The target is an Lrp/AsnC family transcriptional regulator from Desulfobacterales.

Target sequence: MRKNTVSKEKLDKVDCNLIRLLQKDGRMPNTGLANELGVSEYTVRNRLKRLIDDGIIRIVAVASPIDLGFEIAGNLKIRIDIKKTYDVLENLKKIDSLIWVALTTGGTDVDADFIVRSLKEFQDLIFKKISKIDGILSTETSLLVDLVKDKNDWGTAWD

Starting minibinder sequence: MSEAQLEVARLGAAIGRNQPKNKEELEAPLAEIQKRPDAKRGLKIAAIMVAGSLRKEDVDLAQEFAKEIQKLIDALQ

This is the structural model for those sequences.
């Protein structure tokens, strides 16, 4: 599933500052990072490699789905037969239009974010994929109407 | 987004959340959406919500509701 959760004691101040700087500018060169942090480029390169290899960060382009032609985006809240949790999660992971899937607590069991190109693609997601997964009992949908805040530079808990 | 755009979106969303039991329960809410500016968007939201508010035992009914709403979408110009 995922690599082990990194504890506070394994990320030092250099690691946290690298993360914070890269959250603001993912293309900042190693020389710039080294200058900002007062460390060698060698140190930056080694720390970045570890952060990326361990899956602590990913450096990727971010774009609004709307600007890329995905005109329908939102969230599915899914109730499941708890005895089938693993199987449901594995099947949901295979669905490309679900860009985020999480086991949650509360009124439903699983939250999944979707992006699709059309009403037909959404109906195919629901009727041809979601409804076919054994263990899904019901879904509730919320559509993204307006993205009011989208903060990606929130640092770490140890800043 | 304008207040009118938000209102038609809310009307569309309410159709799925109200869990209609038959096509007759769709008639008045869909007619209300069709009176509004941006009616096509409201009908699209309604179609999304009837499909996306799925219960395991109601798949066929949800598909029928989606088809009925699609007819209205197709009829708008």
């Amino acid at each position: 599933m995922r690599k082990n959760t990194v504890s506070k004691e394994k990320l030092d101040k250099v690691d946290c500052n690298l993360i914070r700087l890269l959250q603001k500018d993912g293309r900042m060169p190693n020389t710039g990072l080294a200058n900002e942090l007062g460390v060698s480029e060698y140190t930056v390169r080694n720390r970045l490699k570890r952060l990326i290899d361990d899956g602590i960060i990913r450096i990727v382009a971010v774009a609004s789905p709307i600007d890329l032609g995905f005109e329908i985006a939102g969230n599915l809240k899914i109730r499941i037969d708890i005895k089938k949790t693993y199987d449901v999660l594995e099947n949901l992971k295979k669905i490309d239009s679900l860009i985020w899937v999480a086991l949650t607590t509360g009124g439903t069991d699983v939250d999944a974010d979707f992006i699709v190109r059309s009403l037909k693609e959404f109906q195919d997601l629901i009727f041809k994929k979601i409804s076919k997964i054994d263990g899904i009992l019901s879904t509730e949908t919320s559509l993204l109407v307006d993205l009011v805040k989208d903060k990606n530079d929130w640092g770490t808990a140890w800043d | 987004m304008s207040e009118a755009q938000l209102e038609v979106a809310r009307l569309g969303a309410a159709i799925g959340r109200n869990q209609p039991k038959n096509k007759e329960e769709l008639e008045a809410p869909l007619a209300e959406i069709q009176k509004r500016p941006d009616a096509k968007r409201g009908l699209k939201i309604a179609a999304i919500m009837v499909a996306g508010s799925l219960r395991k035992e109601d798949v066929d009914l949800a598909q029928e509701f989606a088809k009925e709403i699609q007819k209205l979408i197709d009829a708008l110009q």

Every structure and binding outcome described here is computed rather than measured.

## Round 1: A47S

The starting design serves as the current lead. Its A47, in helix 3, rests against target L119 and is replaced by serine. The predicted effect on binding is no change. Serine keeps that contact and adds a hydrogen bond to target Q123, which may only repay the cost of taking a hydroxyl out of water. Alanine is retained.

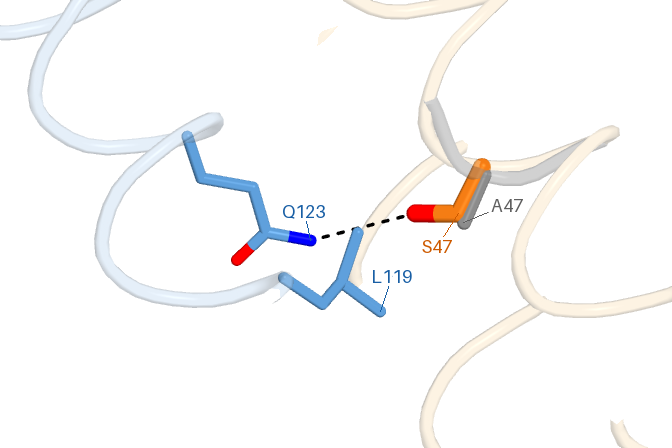
Close-up of A47S with target L119 and Q123, showing the old side chain in gray, the new one in orange and the target's residues in blue. These views use one predicted model apiece and draw its polar contacts as dashes; the text goes by what most predictions agree on, which may be fewer bonds.

## Round 2: K56A

Binder K56, at the start of helix 4, lies against target L137 and shares a main-chain hydrogen bond with it. With K56A in place, predicted binding is far weaker than for the current lead. The variant cannot be placed on the target with confidence and is discarded. Alanine can make the same main-chain bond, so the lysine side chain seems to matter, perhaps through its packing on L137.

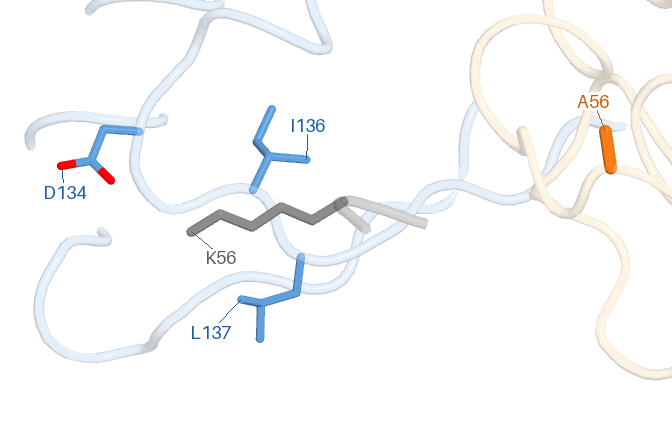
K56A laid onto the earlier design's pose, with target D134, I136 and L137.

## Round 3: A66L

The replacement A66L enlarges a residue in binder helix 4 that only grazes target Q123 and F127. Modelled binding comes out far weaker than for the current lead. No reliable bound arrangement emerges, and alanine stays. What looks like a gap to fill is probably too narrow for leucine, which could crowd the target or the binder's own helices.

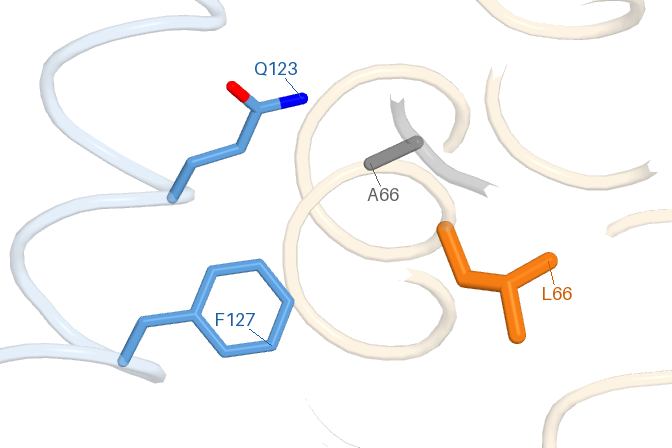
A66L laid onto the earlier design's pose, with target Q123 and F127.

## Round 4: A62R

One turn earlier in binder helix 4, A62 touches target F127 and is exchanged for arginine. The replacement seems neutral for predicted binding. Arginine also meets F127 but gains no other partner, plausibly because its flexible chain carries the charge out toward solvent. The current lead is unchanged.

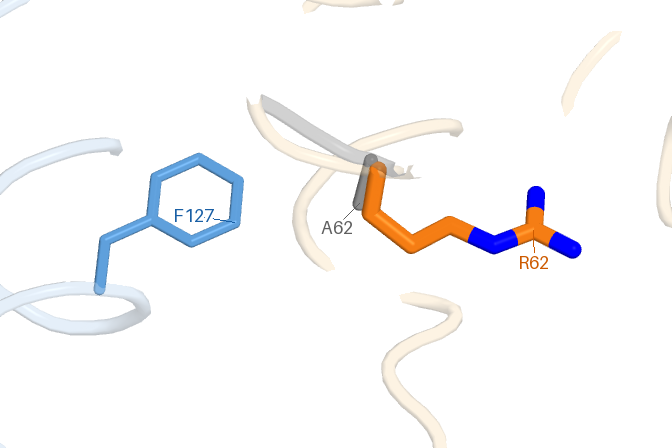
Close-up of A62R with target F127.

## Round 5: L6V and I48V

Two binder residues are shortened together. L6, in helix 1, brushes target V145, while I48, in helix 3, sits against the hydrophobic target residues I72, F122 and L143. Relative to the current lead, predicted binding is essentially unchanged. V6 has no persistent target contact, V48 keeps all three partners, and binder K44 gains a salt bridge to target E71. The pair is tolerated, although small opposing effects could be hidden, and neither replacement is kept.

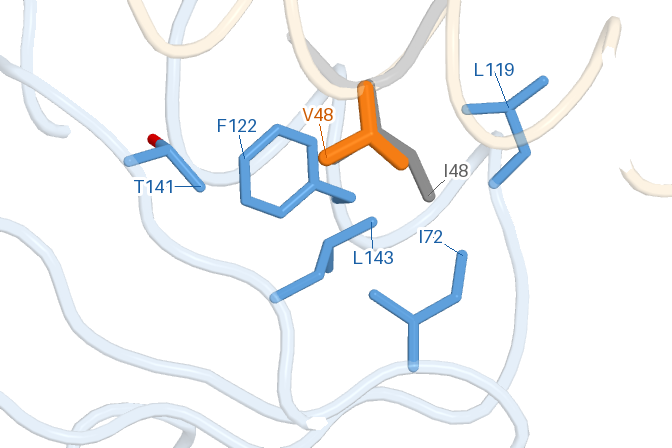
Close-up of I48V with target I72, L119, F122, T141 and L143.

## Round 6: K44R

K44, in binder helix 3, makes only glancing contact with target E71 and L119, and here becomes arginine. One would expect this variant to bind about as tightly as the current lead. R44 forms a salt bridge with E71, and binder A66 settles against target F127. An ion pair at the rim of an interface competes with water, which may explain the lack of benefit. Lysine stays.

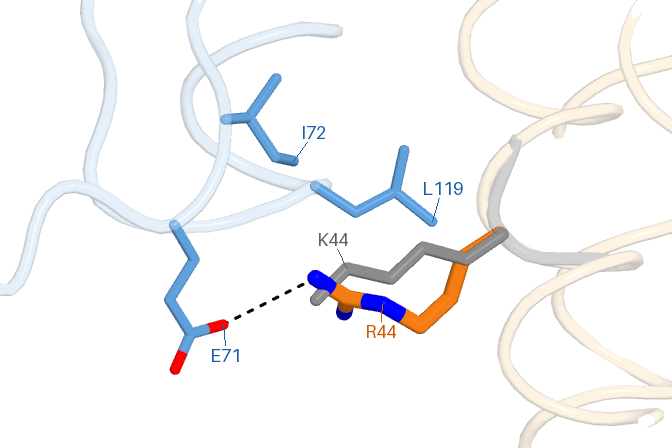
Close-up of K44R with target E71, I72 and L119.

## Round 7: G52T

The backbone of G52, in binder helix 3, hydrogen-bonds to target T139 and T141, both in a strand. The binding prediction for G52T is a large loss. The model finds no dependable way to seat the variant, which is dropped. Glycine probably lets the helix approach the strand closely, whereas a branched threonine would hold the two apart or strain the local backbone.

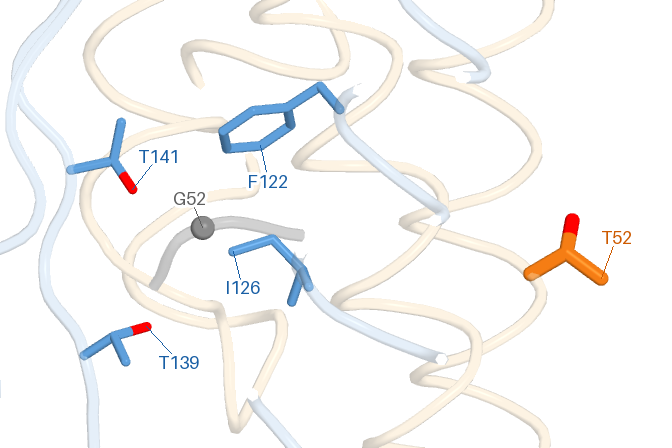
G52T laid onto the earlier design's pose, with target F122, I126, T139 and T141.

## Round 8: K56R

This round puts arginine in place of binder K56, whose packing and main-chain hydrogen bond both involve target L137. With K56R in place, computed binding is far weaker than for the current lead. As with alanine, the bound position is uncertain, so lysine is retained. Length and positive charge evidently do not suffice. The site may need lysine's slimmer shape, but the contacts do not establish why.

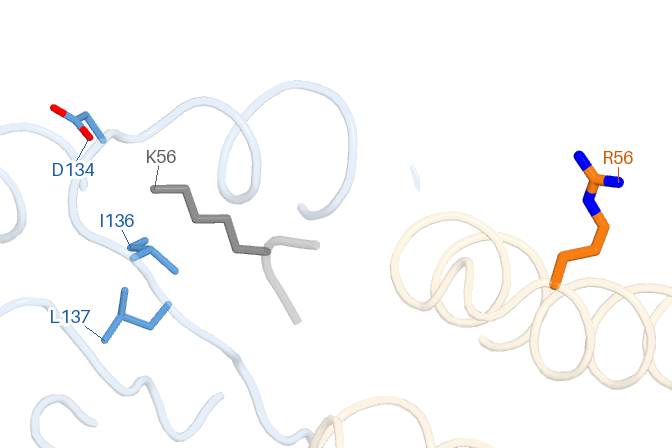
K56R laid onto the earlier design's pose, with target D134, I136 and L137.

## Round 9: K44Y

Binder K44, at the fringe of target E71 and L119, is now replaced by tyrosine. Predicted binding comes out about equal to that of the current lead. The ring leans on L119, and binder A66 again meets target F127. Since neither an aromatic contact nor a salt bridge helps, position 44 appears to be peripheral, and it remains lysine.

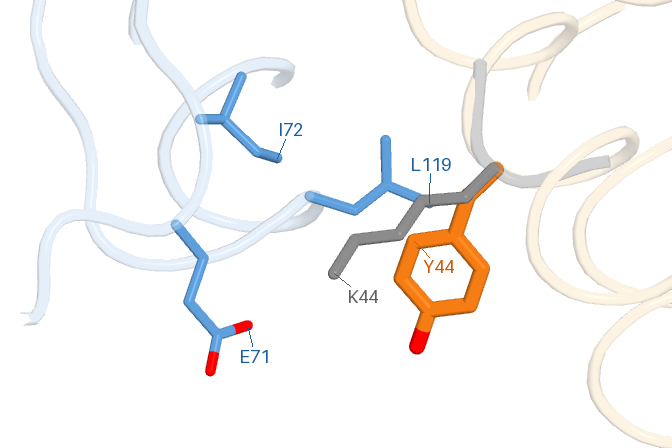
Close-up of K44Y with target E71, I72 and L119.

## Round 10: M49L

M49, in binder helix 3, lies against target T141 and is changed to leucine. In the model, this seems to leave binding as it was. L49 preserves the contact, while binder A51 loses touch with target F122. Either nonpolar side chain can apparently cover the threonine, and the replacement is not adopted.

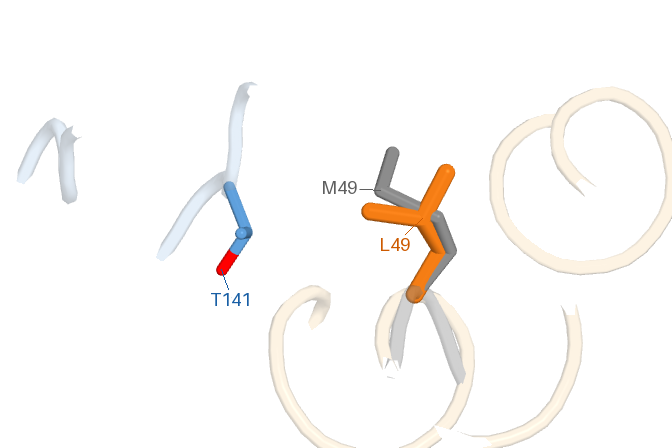
Close-up of M49L with target T141.

## Round 11: I48L

The replacement I48L reshapes the binder side chain that faces target I72, F122 and L143 without changing its size. Relative to the current lead, predicted binding holds steady. Leucine keeps those partners and also reaches target L119, while binder M49 picks up target L143 and binder A66 picks up target F127. Isoleucine probably fills this hydrophobic patch adequately already, and it stays.

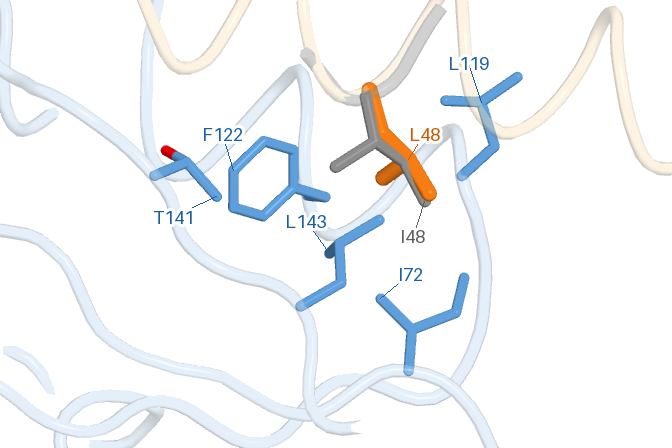
Close-up of I48L with target I72, L119, F122, T141 and L143.

## Round 12: A47L

Binder A47, whose methyl group meets target L119, is enlarged to leucine. One would expect this variant to bind more tightly than the current lead, and it takes over that role. L47 spans target L119 and Q123. Binder Q70 gains a hydrogen bond to Q123, binder I48 and A66 reach target L119 and F127 respectively, and binder A51 parts from target F122.

The changes at I48, A66 and A51 have all appeared in neutral rounds. The likelier source of the gain is therefore that leucine covers target surface that alanine and serine leave open, perhaps helped by the Q70 bond.

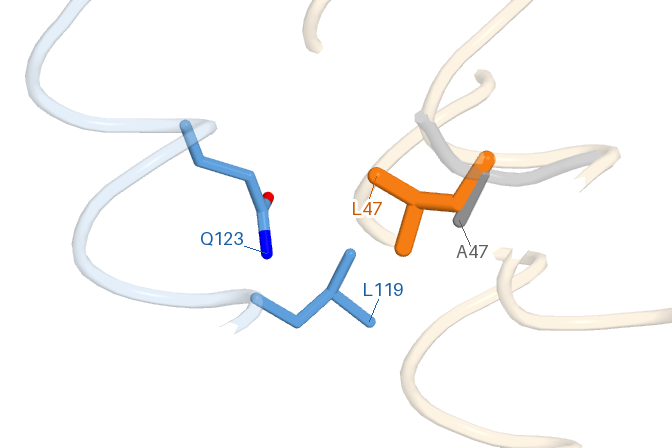
Close-up of A47L with target L119 and Q123.

## Round 13: L54F

L54 lies in the binder loop between helices 3 and 4, where it contacts target I126 and S131 while its backbone hydrogen-bonds to target T139. The binding prediction for L54F is a gain, and the variant becomes the current lead. Phenylalanine keeps both packing partners and the bond to the T139 main chain, although a further backbone bond to that residue is lost. Binder S53 now hydrogen-bonds to the backbone of target T141, and binder V59 reaches target F127. The broader ring probably fills the space between the target's helix and strand more completely.

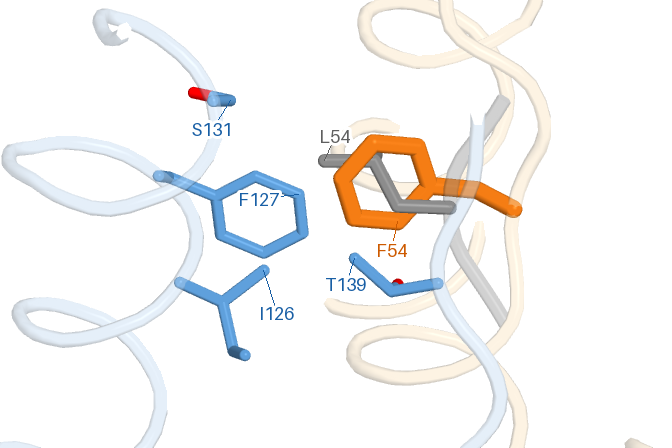
Close-up of L54F with target I126, F127, S131 and T139.

## Round 14: S53N and A62V

Binder S53, the loop residue bonded to the backbone of target T141, becomes asparagine, and binder A62, against target F127, becomes valine. With both in place, predicted binding is stronger than for the current lead, and both are carried forward. N53 preserves the hydrogen bond and also lies against target E140, while V62 stays on F127. Binder F54 extends to target I130, and binder V59 loses F127. A closer fit along the strand or better coverage of the F127 ring could be responsible, but neither replacement is tested alone.

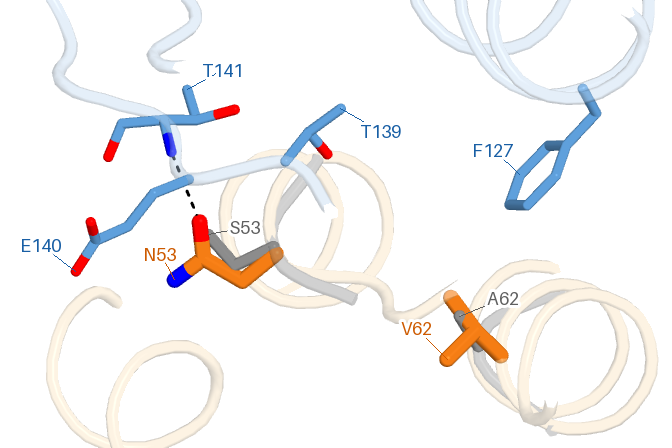
Close-up of S53N and A62V with target F127, T139, E140 and T141.

## Round 15: Q63E

Q63, in binder helix 4, also borders target F127 and is replaced by glutamate. Computed binding comes out about level with the current lead. E63 makes the same contact, which suggests that it depends on the carbon stem the two residues share more than on the polar tip. Glutamine is retained.

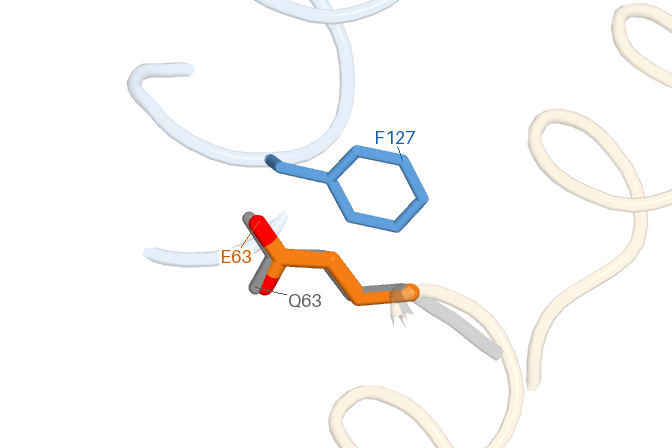
Close-up of Q63E with target F127.

## Round 16: R10K

R10, in binder helix 1, has no lasting contact with the target and is exchanged for lysine. The replacement seems to make no difference to predicted binding. K10 also stays clear of the target, so a swap that preserves charge has little to act on. The current lead stands.

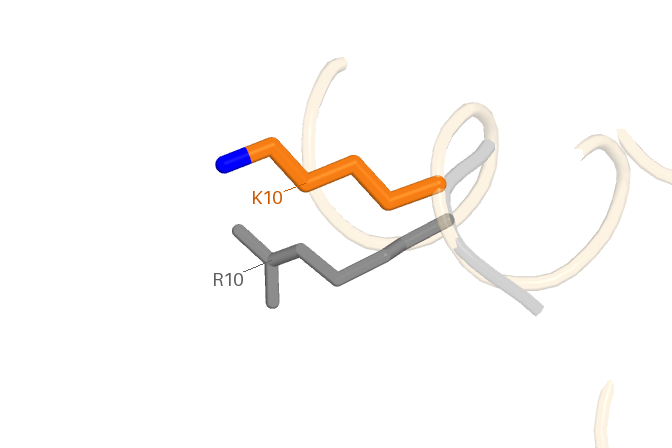
Close-up of R10K, with no target residue near enough to be drawn.

## Round 17: L47V

Binder L47, which covers target L119 and Q123, is shortened to valine. Relative to the current lead, modelled binding remains about the same. V47 keeps both partners, although binder N53 slips away from target E140. Together with the alanine and serine results, this suggests that a branched nonpolar side chain able to cover both residues is enough. Leucine stays.

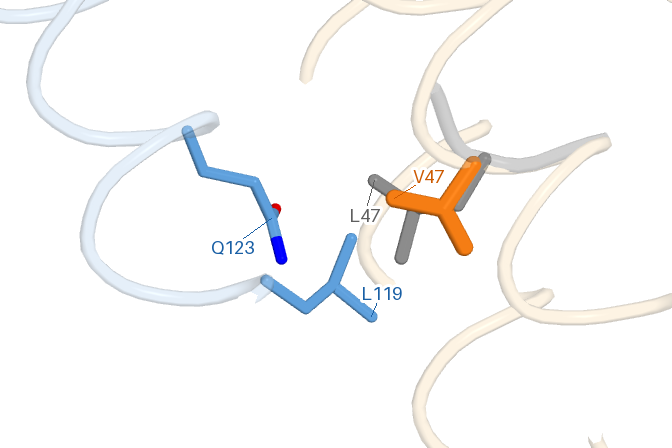
Close-up of L47V with target L119 and Q123.

## Round 18: I73A

The replacement I73A trims a side chain in binder helix 4 that only skims target L119. One would expect this variant to bind more weakly than the current lead, and it is set aside. A73 makes no sustained target contact, but losing so light a touch hardly explains the result. Isoleucine may also brace helix 4 against the rest of the binder.

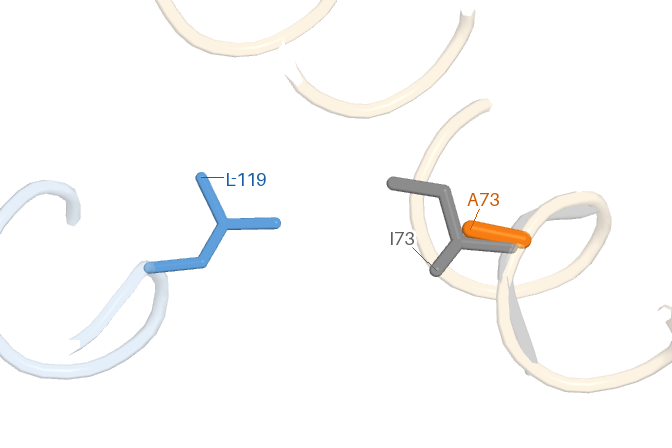
Close-up of I73A with target L119.

## Round 19: I48W

Binder I48, now in contact with target I72, L119, F122 and L143, is replaced by tryptophan. The binding prediction is a large loss, and isoleucine is kept. W48 retains all these partners and adds target F114, but the backbone of binder G52 loses its hydrogen bond to target T141. A site that accepts valine and leucine is probably overfilled by the indole, which may lever helix 3 away from the strand.

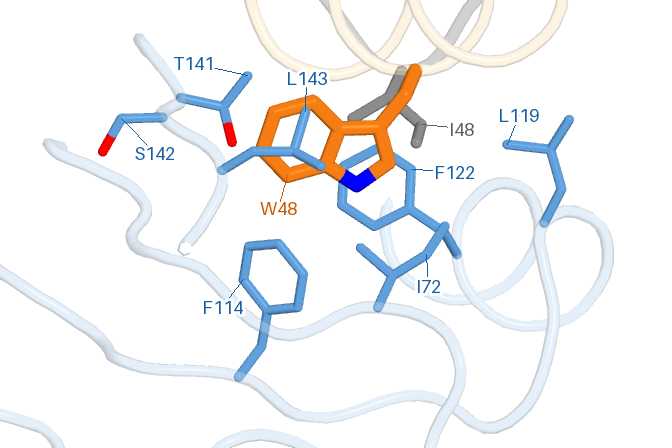
Close-up of I48W with target I72, F114, L119, F122, T141, S142 and L143.

## The final design

The best design overall is that of round 14, carrying A47L, S53N, L54F and A62V. It is predicted to bind far better than the starting design, and its interface is modelled with confidence.

Final sequence: MSEAQLEVARLGAAIGRNQPKNKEELEAPLAEIQKRPDAKRGLKIALIMVAGNFRKEDVDLVQEFAKEIQKLIDALQ

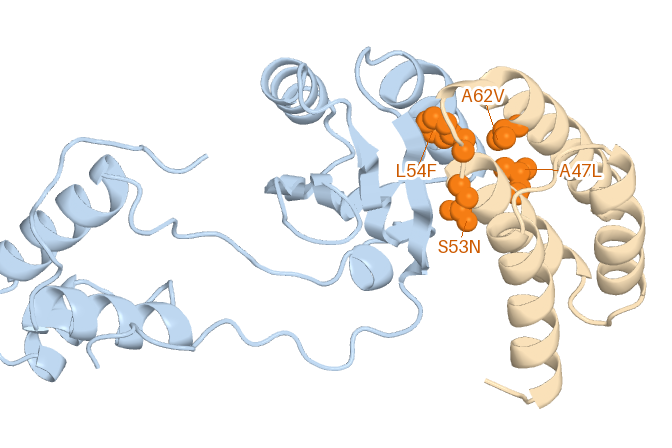
The whole final complex, with the target in pale blue, the binder in pale orange and the side chains that differ from the start as orange spheres.

## What the target wants from a binder

The predictions favor a binder that pairs its backbone with the target segment from L137 to T141 while covering the neighboring hydrophobic surface. Binder G52, F54 and K56 supply the main-chain hydrogen bonds, with the side chain of N53 adding another. Glycine is favored at 52 and lysine at 56. At 54, an aromatic ring against target I126, I130 and S131 is preferred to leucine.

In binder helix 3, the predictions favor leucine or valine at 47, over target L119 and Q123, and a medium aliphatic residue at 48, against target I72, L119, F122 and L143. In helix 4, binder V62, Q63 and A66 surround target F127, and binder Q70 bonds to target Q123. Position 66 appears to need a small residue and 73 a substantial hydrophobic one. Valine at 62 is supported only in combination with N53, while positions 10, 44, 49 and 63 tolerate the alternatives tried.

The changes predicted to do harm are added bulk in tight places (G52T, A66L and I48W), either replacement of K56, and the truncation of I73. Extra contacts alone, including a salt bridge to target E71, do not ensure a predicted gain. The models favor moderate increases in nonpolar size where there is room and the backbone pairing survives.